Client: The target is a PPE-repeat protein from Alcanivoracaceae, with this sequence: MIMKNMKKALIMAIGGAALMGAAGAQAASISQVGSNPFTFVGSTVLNQTGLPSITCTLSLTGNVTSGGGAVTVDVTSGSVSGGFGCSAVELEFPWTATTTTAAAAGEDTAVTFDGVIVYTTLFGKQYCGSSSGNSVDAVFNNGSVALNAAASQFSFNTNVGSNCTVNGTLTGQNFPTQDVDLLP

The starting design is a 69-residue minibinder: SSPEEMQREMQNFLEAYFEEFKDNMTPKQKKLLKKFMKKNREEGASEEEFLRVMDKLRKSGLKFKGVNQ

In silico complex, binder last:
Amino acid sequence: MIMKNMKKALIMAIGGAALMGAAGAQAASISQVGSNPFTFVGSTVLNQTGLPSITCTLSLTGNVTSGGGAVTVDVTSGSVSGGFGCSAVELEFPWTATTTTAAAAGEDTAVTFDGVIVYTTLFGKQYCGSSSGNSVDAVFNNGSVALNAAASQFSFNTNVGSNCTVNGTLTGQNFPTQDVDLLP
Amino acid sequence: SSPEEMQREMQNFLEAYFEEFKDNMTPKQKKLLKKFMKKNREEGASEEEFLRVMDKLRKSGLKFKGVNQ
């Protein structure tokens, strides 16, 4: 993948030495048990500038699809619940992540969600970053070296815009009948 | 969370908030918040009650760094 934000280019001849083919000739696919949608749930800490942090259970549900050497995660729904303040956190969907690379089994794959909209109503309505969508970095891990041997995880330890942070790990639900792993 | 965990978490939030921002509050705003904190500590309070108190503080002109309305 030749992305403007991550790649050095190697110039190679057409037919196998082309830089896109050598440096960007990455592919990702999935190993799947069960069917879409998949749900990931975990405890997360949300901080918004000017307010103390709150700890909430975050649930995200979406579709993971593979084709053409890319894996796309489309988050279509979710909820924030559990602890104090959590009912005042609102999410707007969809969020989308696409990767053309996957780490070796057992290692983290960087994934960025686009279109992330989060706001709180703890002290009036306050968006994290842009109300039209933010890019939010995550990592995905299969949970084990062996495919589909443990539930997969999404971890967030990052900013949502300049004024929010999110930290936590979401674990795939209903393992072992529902699981999705990334493959290089 | 259990009701007891919710009460404790709310209390921790309110105490952190008060300590951080008490110098931005009028005596009346401090009194309102302290009264609510006492109620929660002694009896427990709902998230709905919390949001109503925060709304009263906001409408009375309390301004927080980074969270103004």

How does it sit on the target?

Consultant: Every structure and outcome here is a prediction drawn from a modeled interface, with nothing measured. The binder rests mostly against target loops. Along its first helix, Met6, Met10 and Phe13 gather around target Phe84, while Phe13, Ala16, Tyr17 and Phe21 cover the target stretch from Gly50 to Ile54. From the third helix, Glu47 and Phe50 also meet target Phe84, and Met54 and Arg58 lie against target Phe123. The binder's closing loop reaches target Phe123 and Gln126.

Client: With that as the parent sequence, what does E20M do?

Consultant: It ranks far better. Binder Glu20, in the first helix, has no lasting contact with the target, whereas Met20 lies against target Gly50, Leu51 and Pro52. A flexible nonpolar chain probably suits this greasy patch better than a carboxylate does. Although binder Val67 loses touch with target Phe123, this mutant becomes the parent sequence.

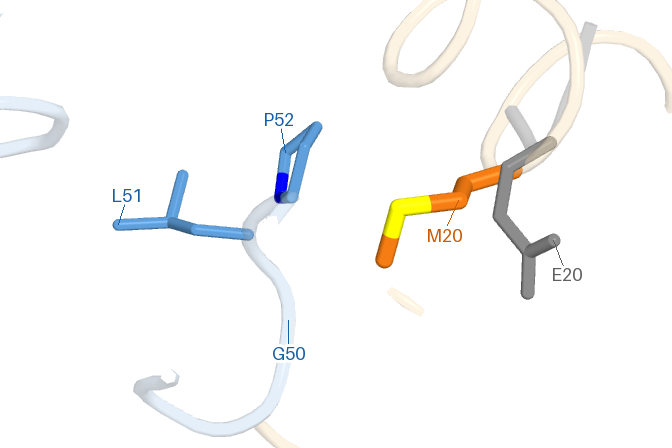
E20M beside target Gly50, Leu51 and Pro52, with the old side chain gray, the new one orange and target residues blue. Here and below, any dashes link polar atoms that lie close in one sampled model; the discussion ignores those that don't recur across predictions.

Client: How does F13S compare with the new parent sequence?

Consultant: It ranks far worse. From the first helix, binder Phe13 spans target Pro52, Ile54, Phe84 and Leu122, while serine reaches only Phe84. Other contacts disappear too, including the hydrogen bond from binder Ser1 to the backbone of target Gly82. The small polar side chain likely leaves a hollow where the ring bridges the target loops, so Phe13 stays.

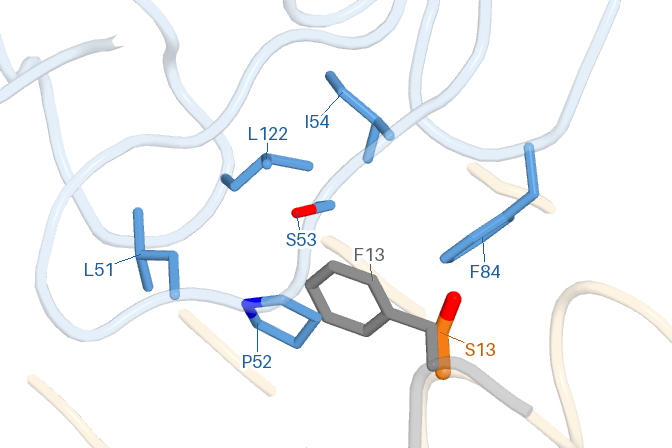
F13S with target Pro52, Ile54, Phe84, Leu122 and their neighbors.

Client: What about E47H, in the third helix?

Consultant: That mutation is computed to be strongly unfavorable. Binder Glu47 touches target Phe84 and hydrogen-bonds to target Ser87 and the Gly85 backbone. Histidine retains only the Ser87 bond, and binder Ser1 again loses its bond. The rigid ring may be unable to reach the backbone as the carboxylate does.

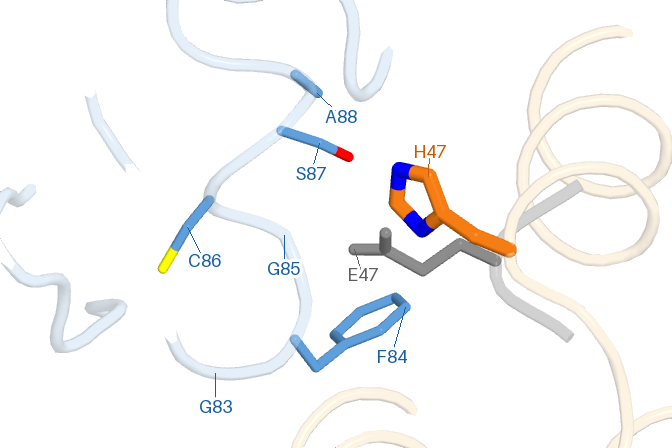
E47H beside the target stretch from Gly83 to Ala88.

Client: And F64L, in the closing loop?

Consultant: The ranking is about the same. In the parent sequence, binder Phe64 touches target Gly50, and leucine adds target Leu51, Phe123 and Gln126. Having more neighbors brings no clear predicted benefit, and the contacts don't reveal why. Phe64 is retained.

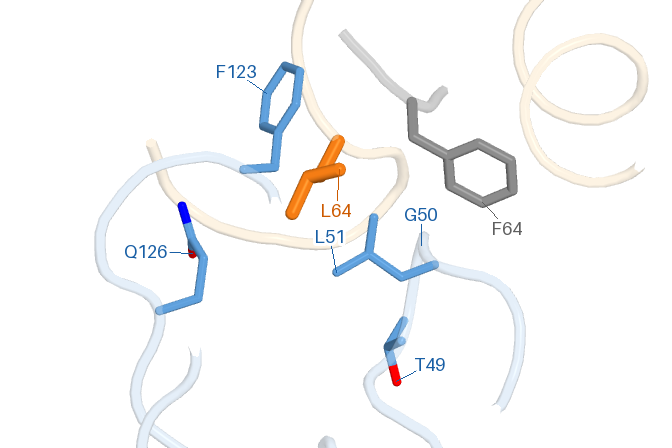
F64L with target Thr49, Gly50, Leu51, Phe123 and Gln126.

Client: How does M54L fare?

Consultant: This mutant ranks far worse. Binder Met54, in the third helix, rests on target Phe123, but leucine meets target Leu122 instead. Both side chains are hydrophobic, so shape is the likely issue: unbranched methionine can bend to fit an aromatic ring in ways that shorter, branched leucine cannot.

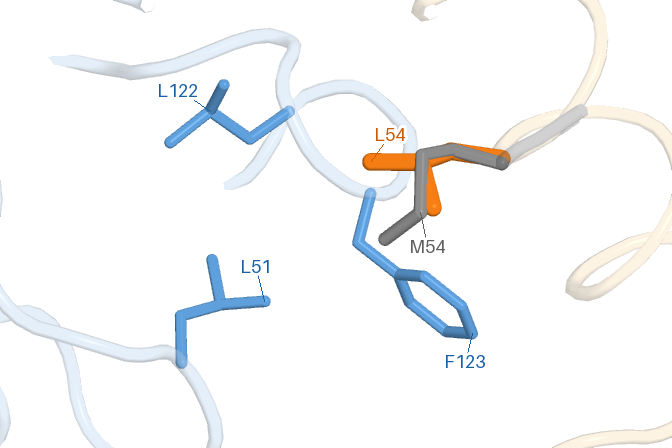
M54L with target Leu51, Leu122 and Phe123.

Client: Back at binder position 47, what happens with E47Q?

Consultant: It ranks worse. Like histidine, glutamine keeps the hydrogen bond to target Ser87 but gives up target Phe84 and the Gly85 backbone. Since glutamine is nearly the same size as glutamate, the result suggests that the carboxylate itself matters, through its charge or its ability to accept hydrogen bonds.

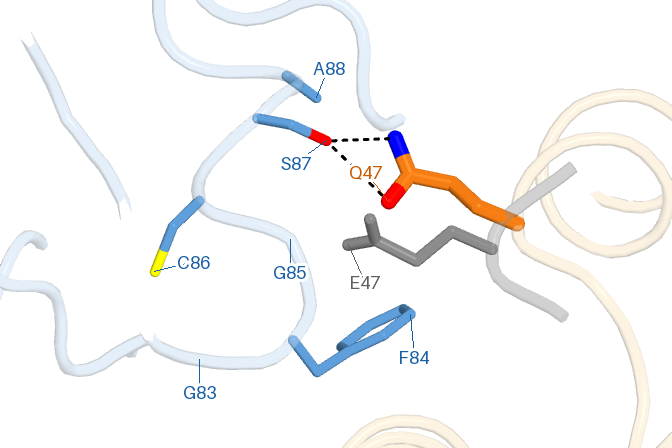
E47Q with target Phe84, Gly85, Ser87 and their neighbors.

Client: What is the effect of Y17F?

Consultant: It is computed to be roughly neutral. Either ring at this position in the binder's first helix contacts target Leu51, Pro52 and Phe123, so the hydroxyl appears to contribute little. Binder Phe64 picks up target Gln126, but the parent sequence stands.

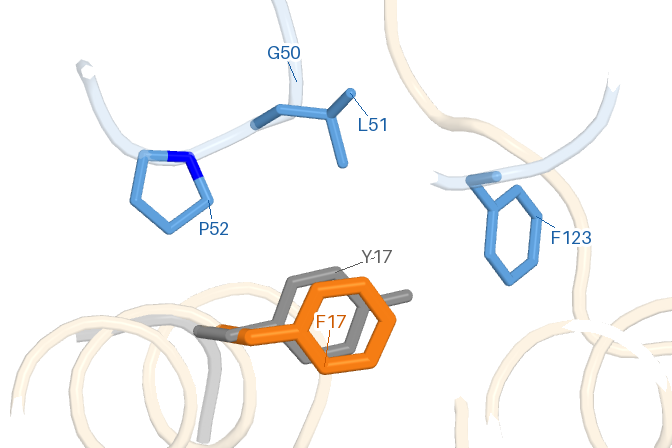
Y17F with target Gly50, Leu51, Pro52 and Phe123.

Client: And M6S, early in the first helix?

Consultant: That one is computed to be unfavorable. Binder Met6 covers target Gly83 and Phe84, whereas serine makes no persistent contact. It is presumably too short and polar to help bury that aromatic ring.

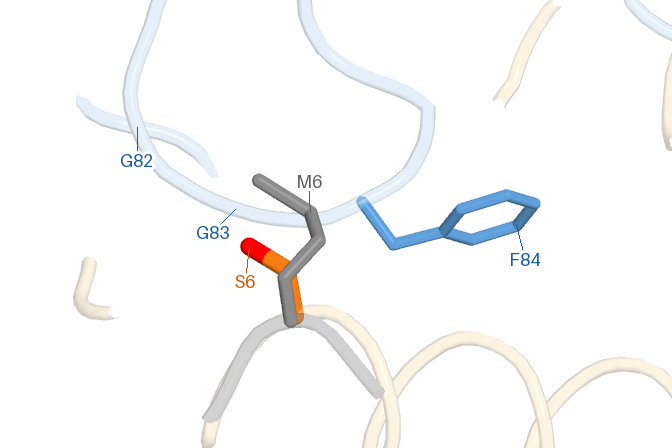
M6S with target Gly82, Gly83 and Phe84.

Client: Where does E9Q rank?

Consultant: About level with the parent sequence, so it isn't adopted. Binder Glu9, in the first helix, hydrogen-bonds to the backbone of target Phe84, and glutamine does likewise. The charge seems dispensable here, in contrast to binder position 47.

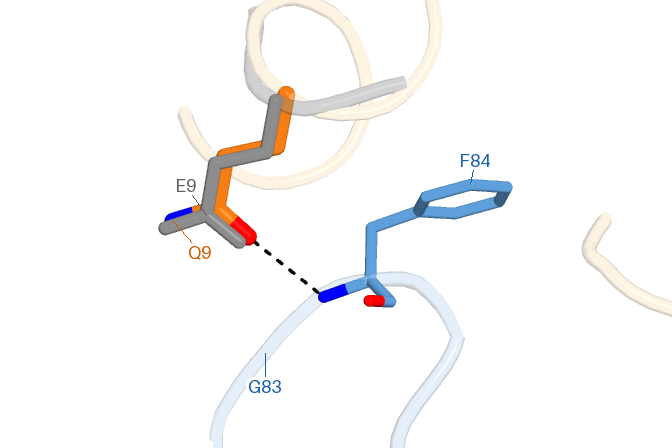
E9Q with target Gly83 and Phe84.

Client: What does F21H do?

Consultant: It ranks better. Binder Phe21, in the first helix, simply leans on target Gly50. Histidine preserves that contact and adds a hydrogen bond to the Gly50 backbone. Glycine leaves its backbone accessible, which probably rewards a ring carrying polar nitrogens. The parent sequence now carries E20M/F21H.

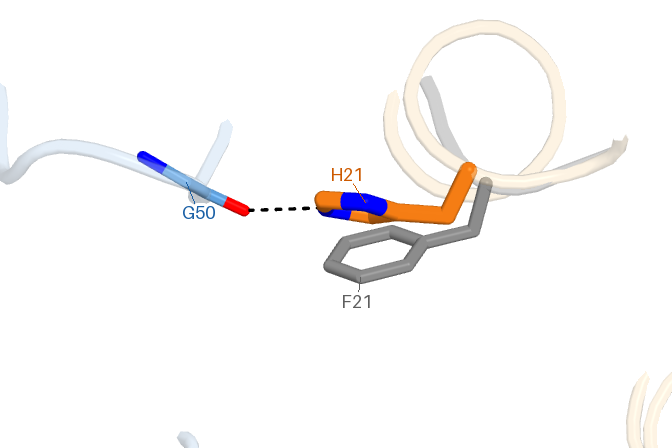
F21H beside target Gly50.

Client: How about L51D, at the binder's own Leu51?

Consultant: The ranking hardly moves. This third-helix leucine only grazes target Thr121 and Leu122, and aspartate has no stable contact. The position is probably too peripheral for even a new charge to matter much. The mutation isn't carried forward.

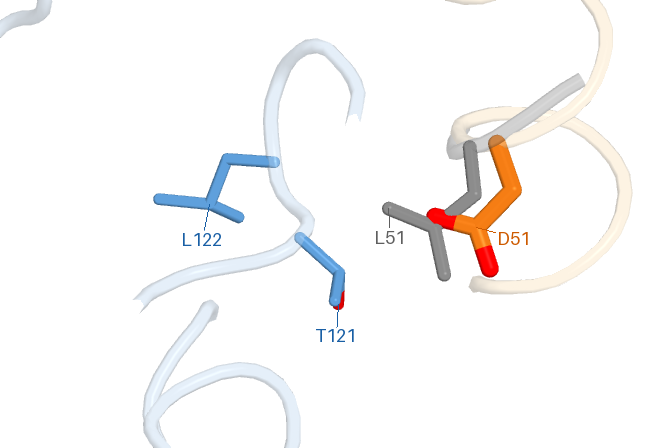
Binder mutation L51D with target Thr121 and Leu122.

Client: And L62P?

Consultant: It ranks about the same, and Leu62 stays. That binder loop residue touches target Phe123, which proline does not, and binder Phe64 also lets go of target Gly50. These loop contacts apparently count for little.

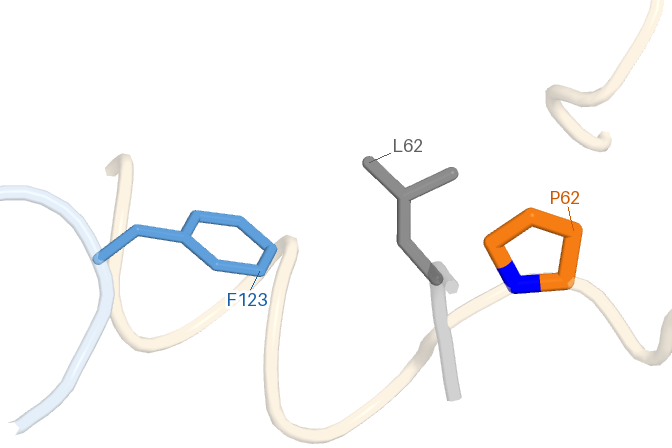
L62P beside target Phe123.

Client: What happens with M54W?

Consultant: The mutant ranks worse. Tryptophan maintains methionine's contact with target Phe123, and it also touches target Leu122 and hydrogen-bonds to its backbone. Elsewhere, binder Phe64 gains target Leu51, but binder Phe13 loses it, and binder Arg58 loses target Gly124. The bulky ring may disturb the surrounding fit by more than its new bond repays.

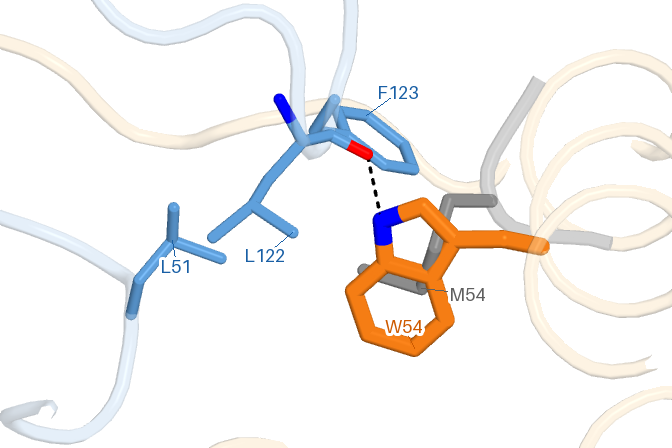
M54W with target Leu51, Leu122 and Phe123.

Client: How does M10V compare?

Consultant: It is computed to be unfavorable. Binder Met10 and its valine replacement both touch target Phe84 from the first helix, though binder Phe13 loses target Leu51 in the mutant. The contacts explain this only partly. Short, beta-branched valine may fit less snugly, and it is generally less suited to a helix.

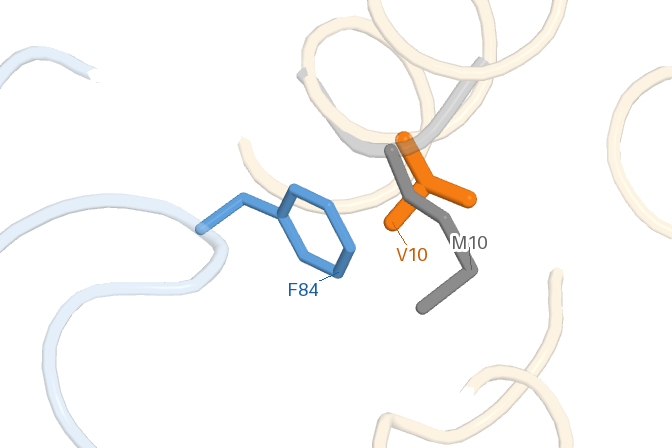
M10V beside target Phe84.

Client: What about F13Y?

Consultant: It comes out essentially even. Tyrosine holds on to target Pro52, Ile54 and Phe84 but loses target Leu51 and Leu122, while binder Phe64 gains that Leu51 contact. Taken with the serine mutant, this suggests that a large ring is what matters at binder position 13. Phenylalanine remains.

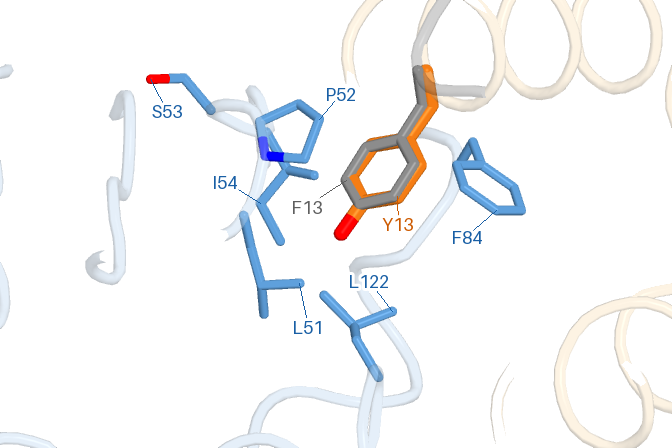
F13Y with target Leu51, Pro52, Ile54, Phe84 and Leu122.

Client: And S1Q, at the binder's amino terminus?

Consultant: The mutation is computed to be about neutral and isn't kept. Binder Ser1 hydrogen-bonds to the backbone of target Gly82, whereas glutamine rests against target Gly82 and Gly83. Binder Glu47 and Phe64 also gain contact with target Phe84 and Leu51, respectively. A chain end is probably mobile enough to trade such contacts at little cost.

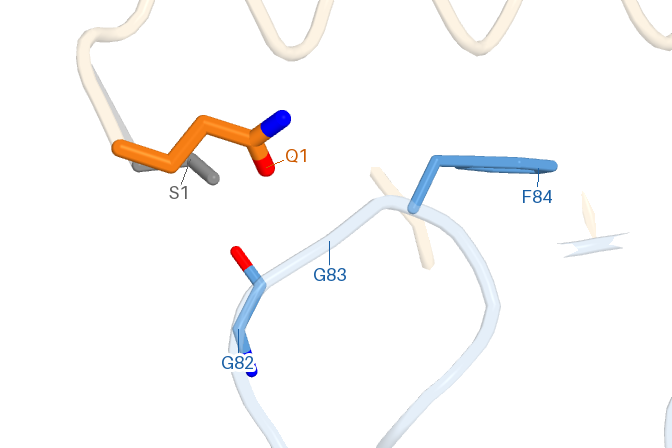
S1Q with target Gly82, Gly83 and Phe84.

Client: Which variant ranks best overall?

Consultant: E20M/F21H, which ranks far better than the starting design and has a confidently predicted interface. Its sequence is: SSPEEMQREMQNFLEAYFEMHKDNMTPKQKKLLKKFMKKNREEGASEEEFLRVMDKLRKSGLKFKGVNQ

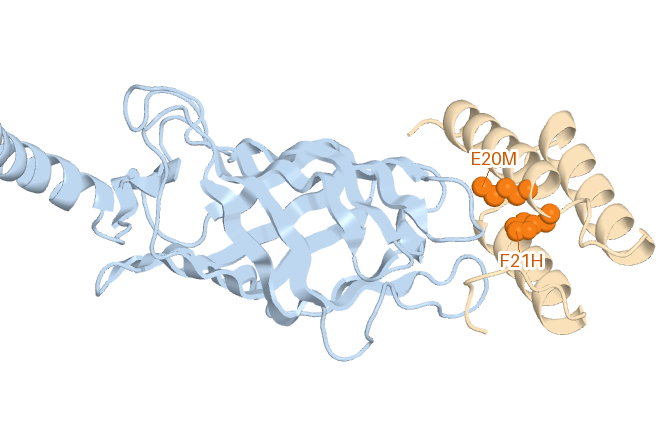
The whole final complex, with the target pale blue, the binder pale orange and the E20M/F21H side chains as orange spheres.

Client: So what does this target want from a binder?

Consultant: The predictions favor well-fitted nonpolar cover over target Leu51, Pro52, Phe84 and Phe123, with hydrogen bonds around it. On the binder's first helix, that means an aromatic ring at position 13, methionines at 6 and 10 around target Phe84, and Met20 over target Leu51 and Pro52. Tyrosine or phenylalanine serves at 17, and His21 offers a polar partner to the target's Gly50 backbone.

On the third helix, they favor flexible Met54 against target Phe123 and Glu47 beside target Ser87. In the final model Glu47 retains only its Ser87 bond, so contacts alone don't fully explain its advantage.

The changes to avoid are serine at binder position 6 or 13, valine at 10, histidine or glutamine at 47, and leucine or tryptophan at 54. Positions 1, 9, 51, 62 and 64 tolerate the mutations tried. Predicted binding seems to depend more on the shape and chemistry of the key helix side chains than on simply adding contacts.